Mutational analysis of a nanobody designed against translation initiation factor IF-1

The starting design was a 120-residue nanobody (VHH) modelled against bacterial translation initiation factor IF-1, which it met with all three CDRs and part of its framework.

Target sequence: MAKEELLEMNGIIEEVLPDSRFRVTLDNGHTLTAYSAGKMRKHHIRILAGDRVSLQVSPYDLSKGRITFRHIEGRPPVAAAPRRY

Starting nanobody sequence: QVQLVESGGGLVQPGGSLRLSCAASGFTFSEYLMSWVRQAPGEGFEWVSSIYRDIPWNDGDSAKGRFTTSRDDAKNTLYLQMSNLQPEDTGVYYCATQGVRRNERPSTSWGQGTQVTVSS

Here is the predicted structure of the unmutated complex.
């Protein structure tokens, strides 16, 4: 049986929750609860409110996601709005 | 060269209905999660709904069951059927991708939006 398909998505951490959970707002504005991946916890990658992250989300349950990468802070969001300069 | 073009917006009285369309080109539409996002004047973006393949997902709070999202992959078109519209639904409605494309990193592309105004 083929592995369940996962969507690759980007977002921003709105709030750090207990038990390695996070409230994340995706680039389209959708908010979900995400968990940090085990490899991020193993490497002690701290995730804080305001951080940009990449996530894997099941298309069959968009209420949850798995954070796989934390982006480097300090860059303006590329896809924050439809306008460009 | 992703292109997303929304249409179907307009002025409608409270209680009215509109059907928004989003014509997509430049990517394999059927492989992407597609979303509707709206922005009221002076406010941030609010996710309205998403759909992947035949599986729609609504947040439940923002539309309270009044909106239905669908897609026609043969026509590369995303739809939002809005009913019982209220002044609070006024805003610009955007079609957006949130891709799962295997050989690309995730990115979000937006259309230019279509204005929905609910006013007497």
């Amino acid at each position: 049986m083929a592995k369940e398909e996962l969507l690759e998505m980007n977002g921003i951490i709105e709030e750090v929750l207990p038990d390695s959970r996070f409230r994340v707002t995706l680039d389209n504005g959708h908010t979900l609860t995400a968990y940090s991946a085990g490899k991020m916890r193993k490497h002690h990658i701290r995730i804080l409110a305001g951080d940009r992250v990449s996530l894997q989300v099941s298309p069959y349950d968009l209420s949850k996601g798995r954070i796989t990468f934390r982006h480097i802070e300090g860059r303006p969001p590329v896809a924050a709005a439809p306008r460009r300069y | 060269q992703v292109q997303l073009v929304e249409s179907g917006g307009g002025l409608v009285q409270p209680g009215g209905s509109l059907r928004l369309s989003c014509a997509a080109s430049g990517f394999t539409f059927s492989e992407y999660l597609m979303s509707w996002v709206r922005q009221a004047p002076g406010e941030g973006f609010e996710w309205v709904s998403s759909i992947y393949r035949d599986i729609p997902w609504n947040d439940g709070d923002s539309a309270k069951g009044r909106f239905t999202t669908s897609r026609d992959d043969a026509k590369n078109t995303l739809y939002l059927q809005m009913s019982n519209l209220q002044p609070e639904d006024t805003g610009v409605y955007y079609c957006a991708t949130q891709g799962v494309r295997r050989n690309e990193r995730p990115s979000t592309s937006w259309g230019q939006g279509t204005q929905v105004t609910v006013s007497s």

Residues are numbered sequentially along each chain, not by an antibody scheme. Binder L33 in CDR1 and Y52 in CDR2 lay against target L7, while binder Y52 and R53 made polar contacts with target E5. Further along CDR2, I55 and W57 reached target Y60, L62 and H30. CDR3 met target E8 to N10 and N28, and the framework covered target N28 to H30, A81 and P82.

All structures were computed, and every statement about binding is a prediction from a modelled interface, not a measurement. Each step mutated the best design so far, called the reference, and was compared with it.

Step 1. The L33T variant was predicted to bind much more weakly than the reference. Leucine at this CDR1 position had rested on L7, a strand residue of the target, and with threonine the nanobody could not be placed reliably. A shorter, more polar side chain probably covered this hydrophobic spot poorly. L33 was retained.

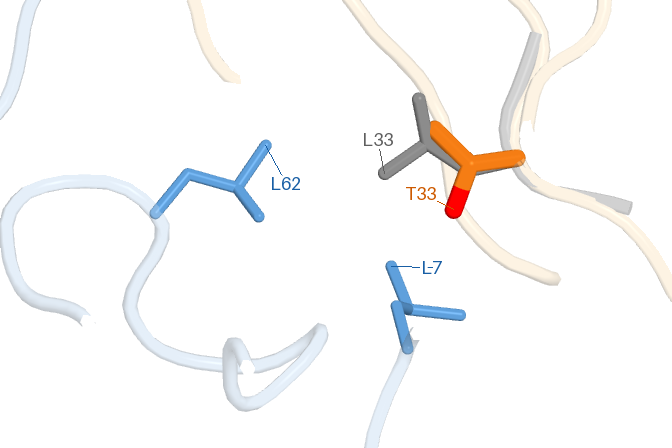
L33T laid onto the reference pose, with the old side chain gray, the new one orange and target L7 and L62 blue. Only one of the repeated predictions is pictured each time, with dashes for its possible hydrogen bonds; a bond that most other predictions lack is treated as absent in the text.

Step 2. With R53E in CDR2 and T108I in CDR3, the nanobody was predicted to bind far more weakly. R53 had formed a salt bridge with target E5, whereas T108 had only grazed target D27. The variant had no well-defined binding position. Repulsion between the two glutamates was plausible, but the effects of the mutations could not be separated, and both were dropped.

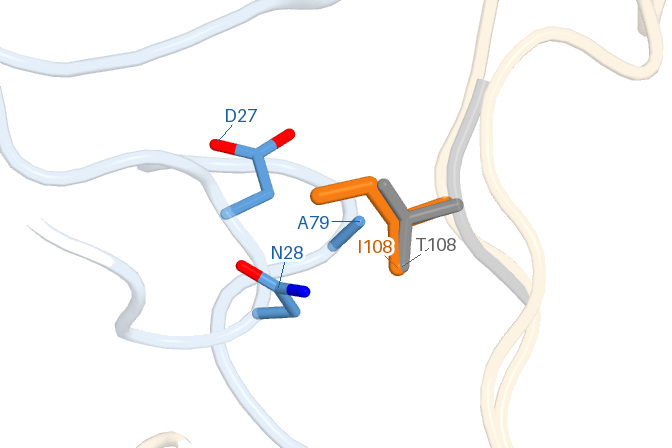
T108I laid onto the reference pose, near target D27, N28 and A79.

Step 3. Y52V gave a design predicted to bind more weakly, and it was not kept. The CDR2 tyrosine had hydrogen-bonded to target E5 and lain against E5, L7 and P59. Placement of the variant was uncertain, possibly because valine offered neither the hydroxyl nor the reach of the aromatic ring.

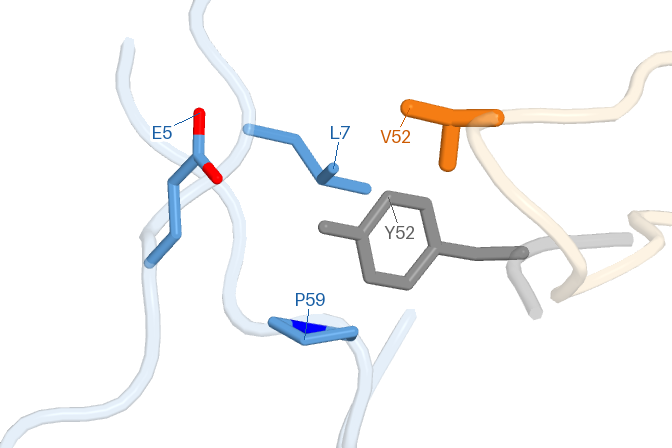
Y52V with target E5, L7 and P59.

Step 4. The R53H variant was predicted to bind about as tightly as the reference, which stayed in place. The salt bridge to target E5 gave way to a glancing contact from the shorter, mostly neutral histidine. That bridge therefore appeared dispensable in this background.

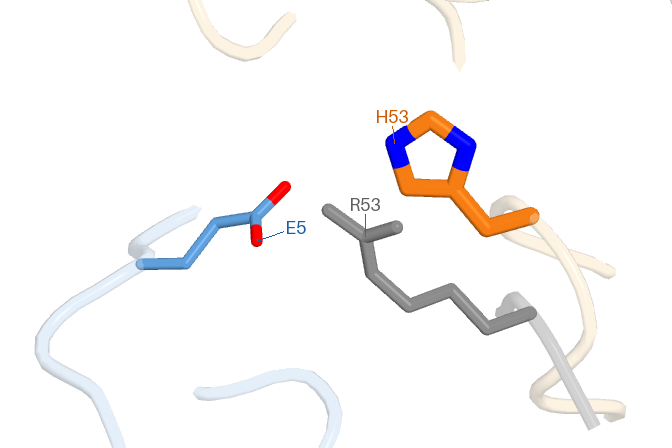
R53H beside target E5.

Step 5. I55K in CDR2 left predicted binding essentially unchanged and was not adopted. Isoleucine had sat against target Y60, which lysine only brushed, and binder W57 exchanged its contact with target H30 for one with D61. Close hydrophobic contact from position 55 did not seem essential.

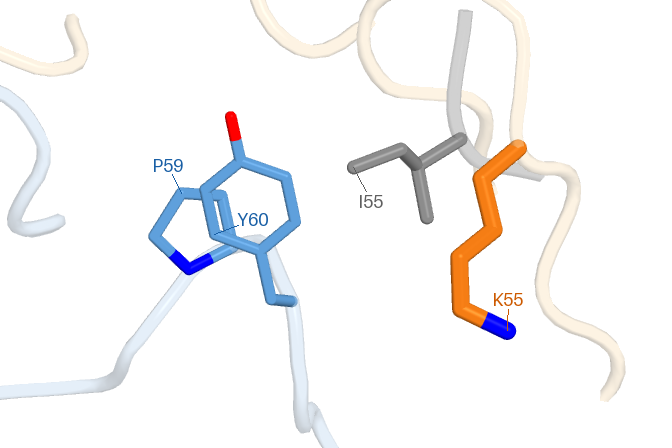
I55K with target P59 and Y60.

Step 6. With G99P in CDR3, the design was predicted to bind neither more tightly nor more weakly. Both residues made only marginal contact with target E8. Elsewhere, binder L33 gained target N28 and binder Q98 lost it, among other exchanges. The loop apparently tolerated a more rigid backbone without benefiting from it, and G99 remained.

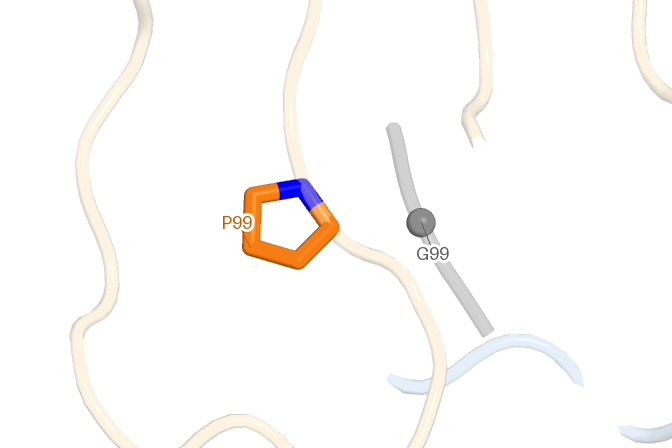
G99P, with no target residue close enough to be drawn.

Step 7. The combination of Y52R and P106S was predicted to bind much more weakly and was discarded. Y52 had engaged target E5, L7 and P59, while P106 in CDR3 had lain against target E8 and M9 and made a backbone hydrogen bond to N10. No dependable complex emerged. Replacing either ring with a polar side chain could have disturbed the fit along this stretch of the target.

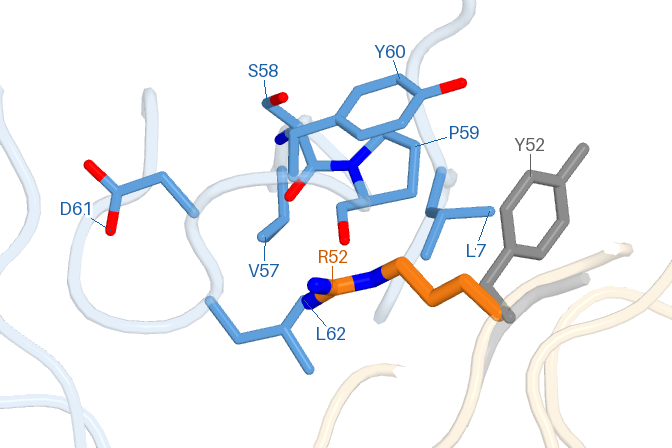
Y52R laid onto the reference pose, with target L7 and V57 to L62.

Step 8. Pairing Q98N with G99P produced no clear change in predicted binding. The shorter amide at position 98 still reached target N28, and proline again skimmed target E8. Binder Y52 lost its packing against target E5, as did binder P106 against target E8 and M9, at no evident net cost. The reference was unchanged.

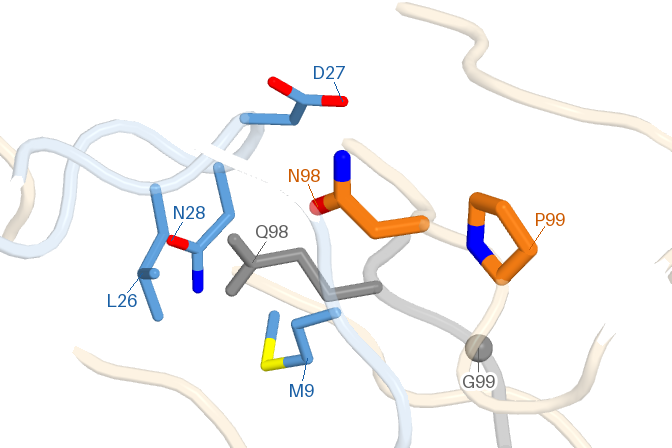
Q98N and G99P with target M9, L26, D27 and N28.

Step 9. A design carrying G99T and V100M was predicted to bind more weakly and was set aside. In CDR3, G99 had lightly touched target E8, and V100 had done the same with target L6, L7 and E8. The variant could not be positioned with confidence, and those slight earlier contacts did not explain the loss.

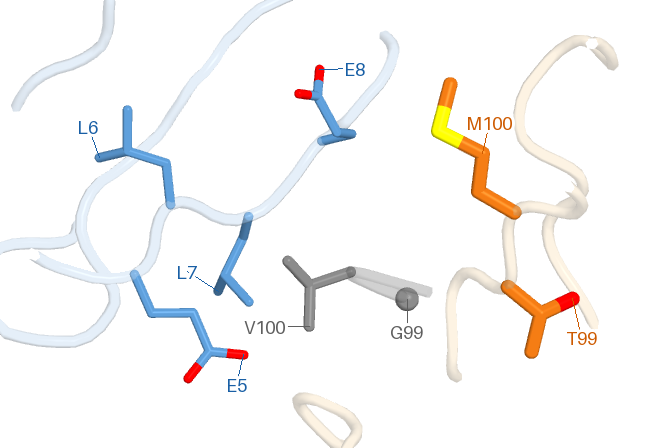
G99T and V100M laid onto the reference pose, with target E5 to E8.

Step 10. With V100L and T108D in CDR3, the nanobody was predicted to bind more tightly, and it became the reference. Where valine had hardly reached the target, leucine settled against its E5, L6, L7 and P59. Position 108 lost its faint contact with target D27. The pose shifted, giving binder W47 a backbone-to-backbone hydrogen bond with target N28 and bringing binder L33 and Y52 onto target P59 and Y60, respectively. Binder Y52 released target E5, and binder F45 left target A81. Fuller packing by leucine may have helped, but the aspartate could also have encouraged the shift.

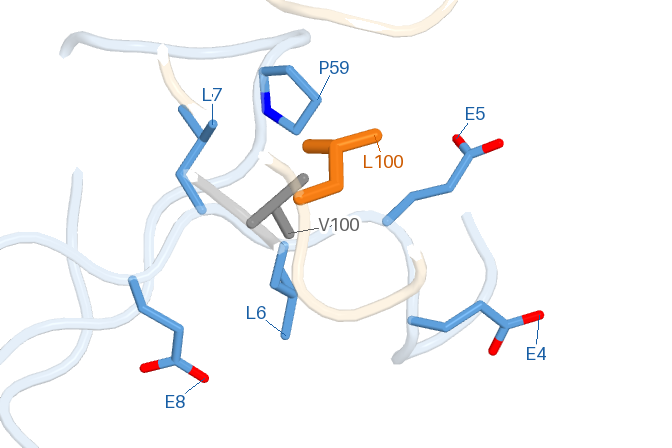
V100L with target E4 to E8 and P59.

Step 11. The double mutant L33W and L100R was predicted to bind far more weakly than the new reference. Both leucines had contacted target L7 and P59, with binder L33 also reaching target L62, and binder L100 target E5 and L6. No reliable pose was found. A bulky indole and a long charged side chain may each have suited this largely hydrophobic patch poorly, and neither was kept.

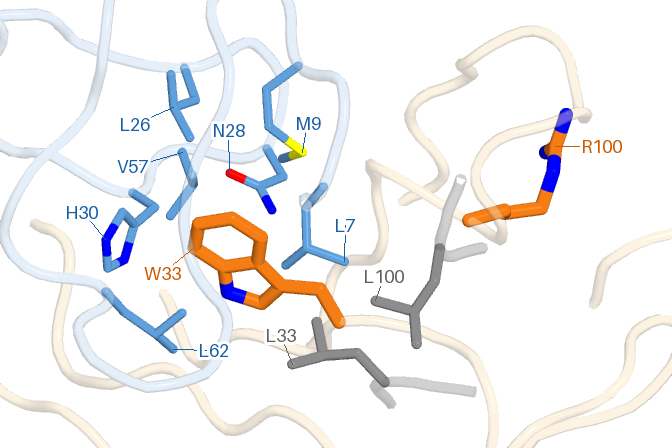
L33W and L100R with target residues including L7, M9, N28 and L62.

Step 12. R53K and W57H in CDR2 yielded a design predicted to bind more tightly, and both were carried forward. Lysine preserved arginine's salt bridge with target E5 and its hydrogen bond to target Y60. Tryptophan had rested on target L62 and S63, whereas histidine met Y60 and L62 and hydrogen-bonded to the backbone of target P59. Binder Y52 regained its hydrogen bond to target E5, although binder R101 lost contact with target L6. The smaller, polar ring seemed a good match for this target loop, but its contribution was not isolated.

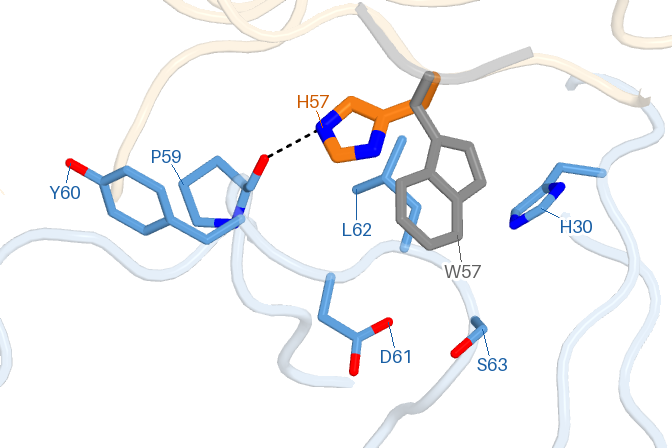
W57H with target H30 and P59 to S63.

Step 13. The S50Y variant was predicted to bind much more weakly and was rejected. Tyrosine pressed against target L62, which the CDR2 serine had only skimmed, and binder R101 recovered target L6. However, binder I55 and H57 both lost target Y60, and H57 lost its hydrogen bond to the backbone of target P59. The added bulk probably kept the rest of CDR2 from seating on the target loop.

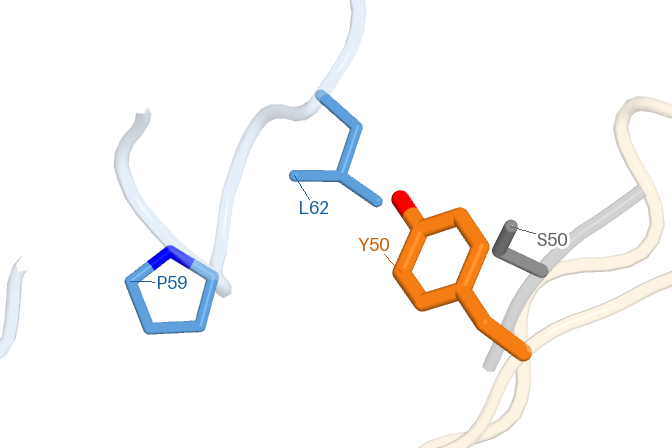
S50Y with target P59 and L62.

Step 14. With H57W and Q98A, the nanobody was predicted to bind far more weakly, so the reference stood. H57 had engaged target P59, Y60 and L62, while Q98 in CDR3 by then lay against target L7 and M9. The variant's placement was unresolved. Earlier references had accommodated W57, so the loss may have reflected the changed background, the shortening of residue 98, or both.

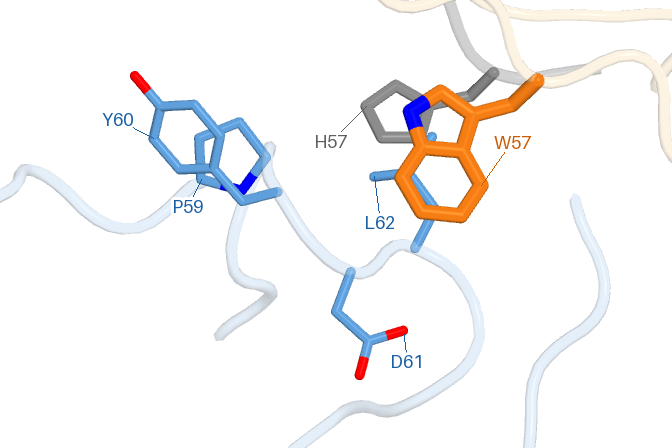
H57W with target P59, Y60, D61 and L62.

Step 15. L33K together with R102M gave a variant predicted to bind much more weakly, and neither mutation was retained. L33 had sat among target L7, P59 and L62, whereas R102 in CDR3 had no consistent partner. No convincing complex was obtained. A charge in that hydrophobic patch was the likelier cause, although R102M was not tested alone.

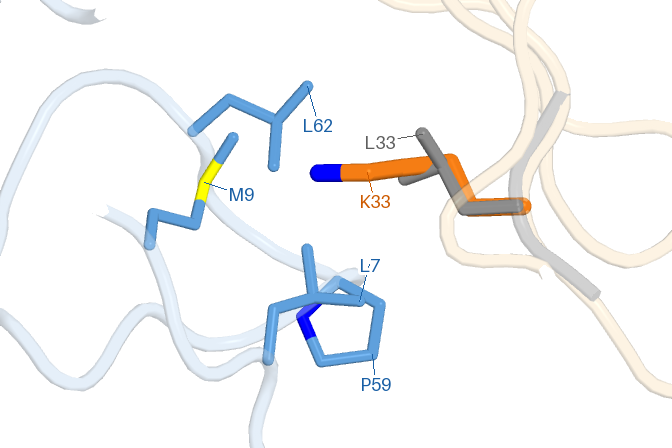
L33K laid onto the reference pose, with target L7, M9, P59 and L62.

Step 16. The single mutant L100T was predicted to bind more tightly and became the reference. Leucine had contacted target L7 and P59, while threonine lay against target E5 and L6. Binder R101 regained target L6, and binder L33 lost target P59 and L62. The smaller, beta-branched residue may have let CDR3 follow the target's N-terminal segment more closely.

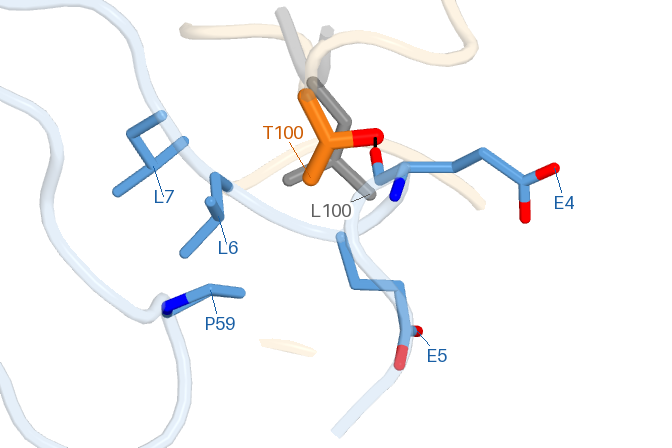
L100T with target E4 to L7 and P59.

Step 17. After L33I, the design was predicted to bind more weakly, and leucine was kept. Isoleucine maintained contact with target L7 and added P59 and L62, but the pose shifted. Binder Q98 lost target L7 and its hydrogen bond to the backbone of target E8, and binder R101 lost target L6. The extra local packing appeared to come at the expense of CDR3.

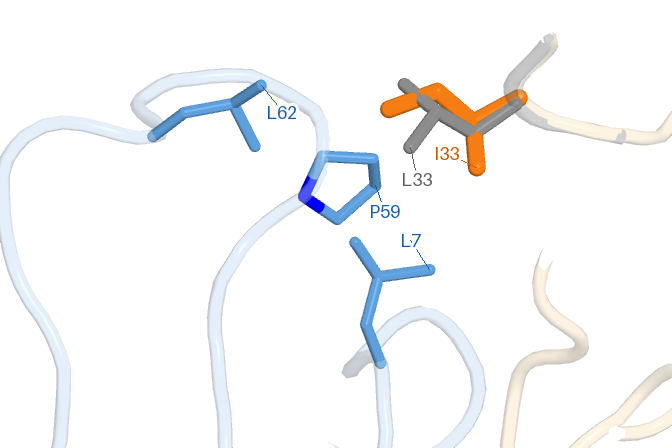
L33I with target L7, P59 and L62, the earlier binder laid onto the new pose.

Step 18. H57W and T100V, which restored two starting residues, gave a design predicted to bind far more weakly. H57 had hydrogen-bonded to the backbone of target P59 and met Y60 and L62, while T100 had contacted target E5 and L6. The variant lacked a trustworthy pose and was discarded. The two polar residues thus seemed valuable as a pair, though their separate shares were unknown.

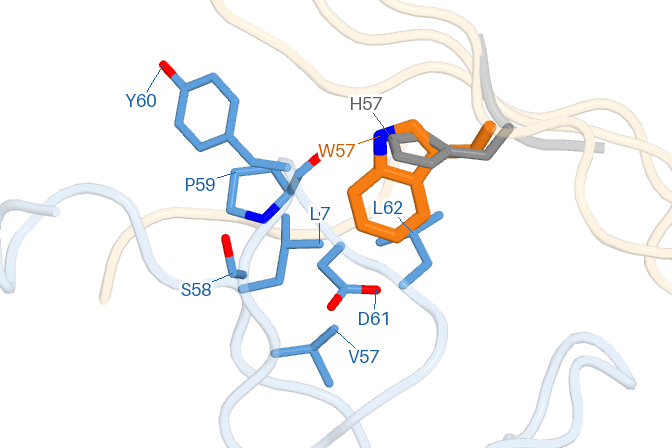
H57W laid onto the reference pose, with target L7 and V57 to L62.

The best design overall came from step 16 and differed from the start by R53K, W57H, V100T and T108D. It was predicted to bind much more tightly than the starting design, and its interface was modelled with moderate confidence.

Final nanobody sequence: QVQLVESGGGLVQPGGSLRLSCAASGFTFSEYLMSWVRQAPGEGFEWVSSIYKDIPHNDGDSAKGRFTTSRDDAKNTLYLQMSNLQPEDTGVYYCATQGTRRNERPSDSWGQGTQVTVSS

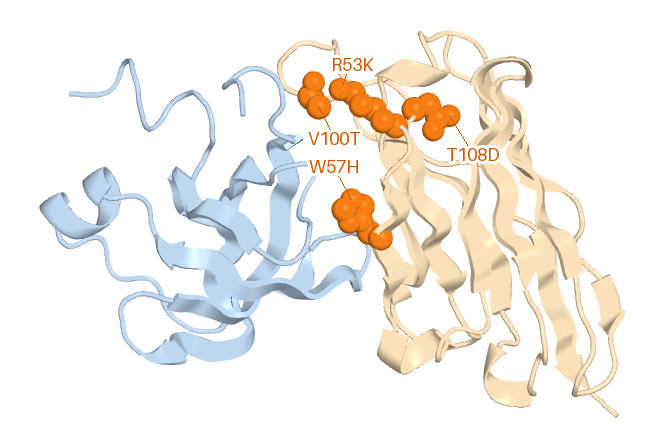
The final complex, with the target pale blue, the binder pale orange and the side chains that differ from the start as orange spheres.

Taken together, the predictions favored a binder that covered target L7 while engaging both the E4 to E8 segment and the P59 to L62 loop. At binder position 33 they favored leucine, even over isoleucine. In CDR2, the preferred arrangement was a small residue at 50, tyrosine at 52 to link target E5 with the loop, and histidine at 57 to reach the loop's backbone, together with lysine at 53. Positions 53 and 55 each tolerated a substitution in the starting background.

In CDR3, the predictions favored compact threonine over leucine at 100. Beside it in the final model, Q98 hydrogen-bonded to the backbone of target E8, and R101 paired its backbone with target E4 and L6 and formed a salt bridge with E8. Framework V37, F45, W47 and W110 gathered around target N28, although neither these residues nor R101 were mutated.

The predictions disfavored threonine at binder position 33, tyrosine at 50 and valine at 52. Paired mutations also argued, less directly, against bulk or positive charge at 33, an acid at 53, arginine at 52 or 100, and a return to tryptophan at 57. A side chain that gained contacts of its own was still disfavored when CDR2 or CDR3 lost a hydrogen bond to the target backbone, along with the surrounding packing.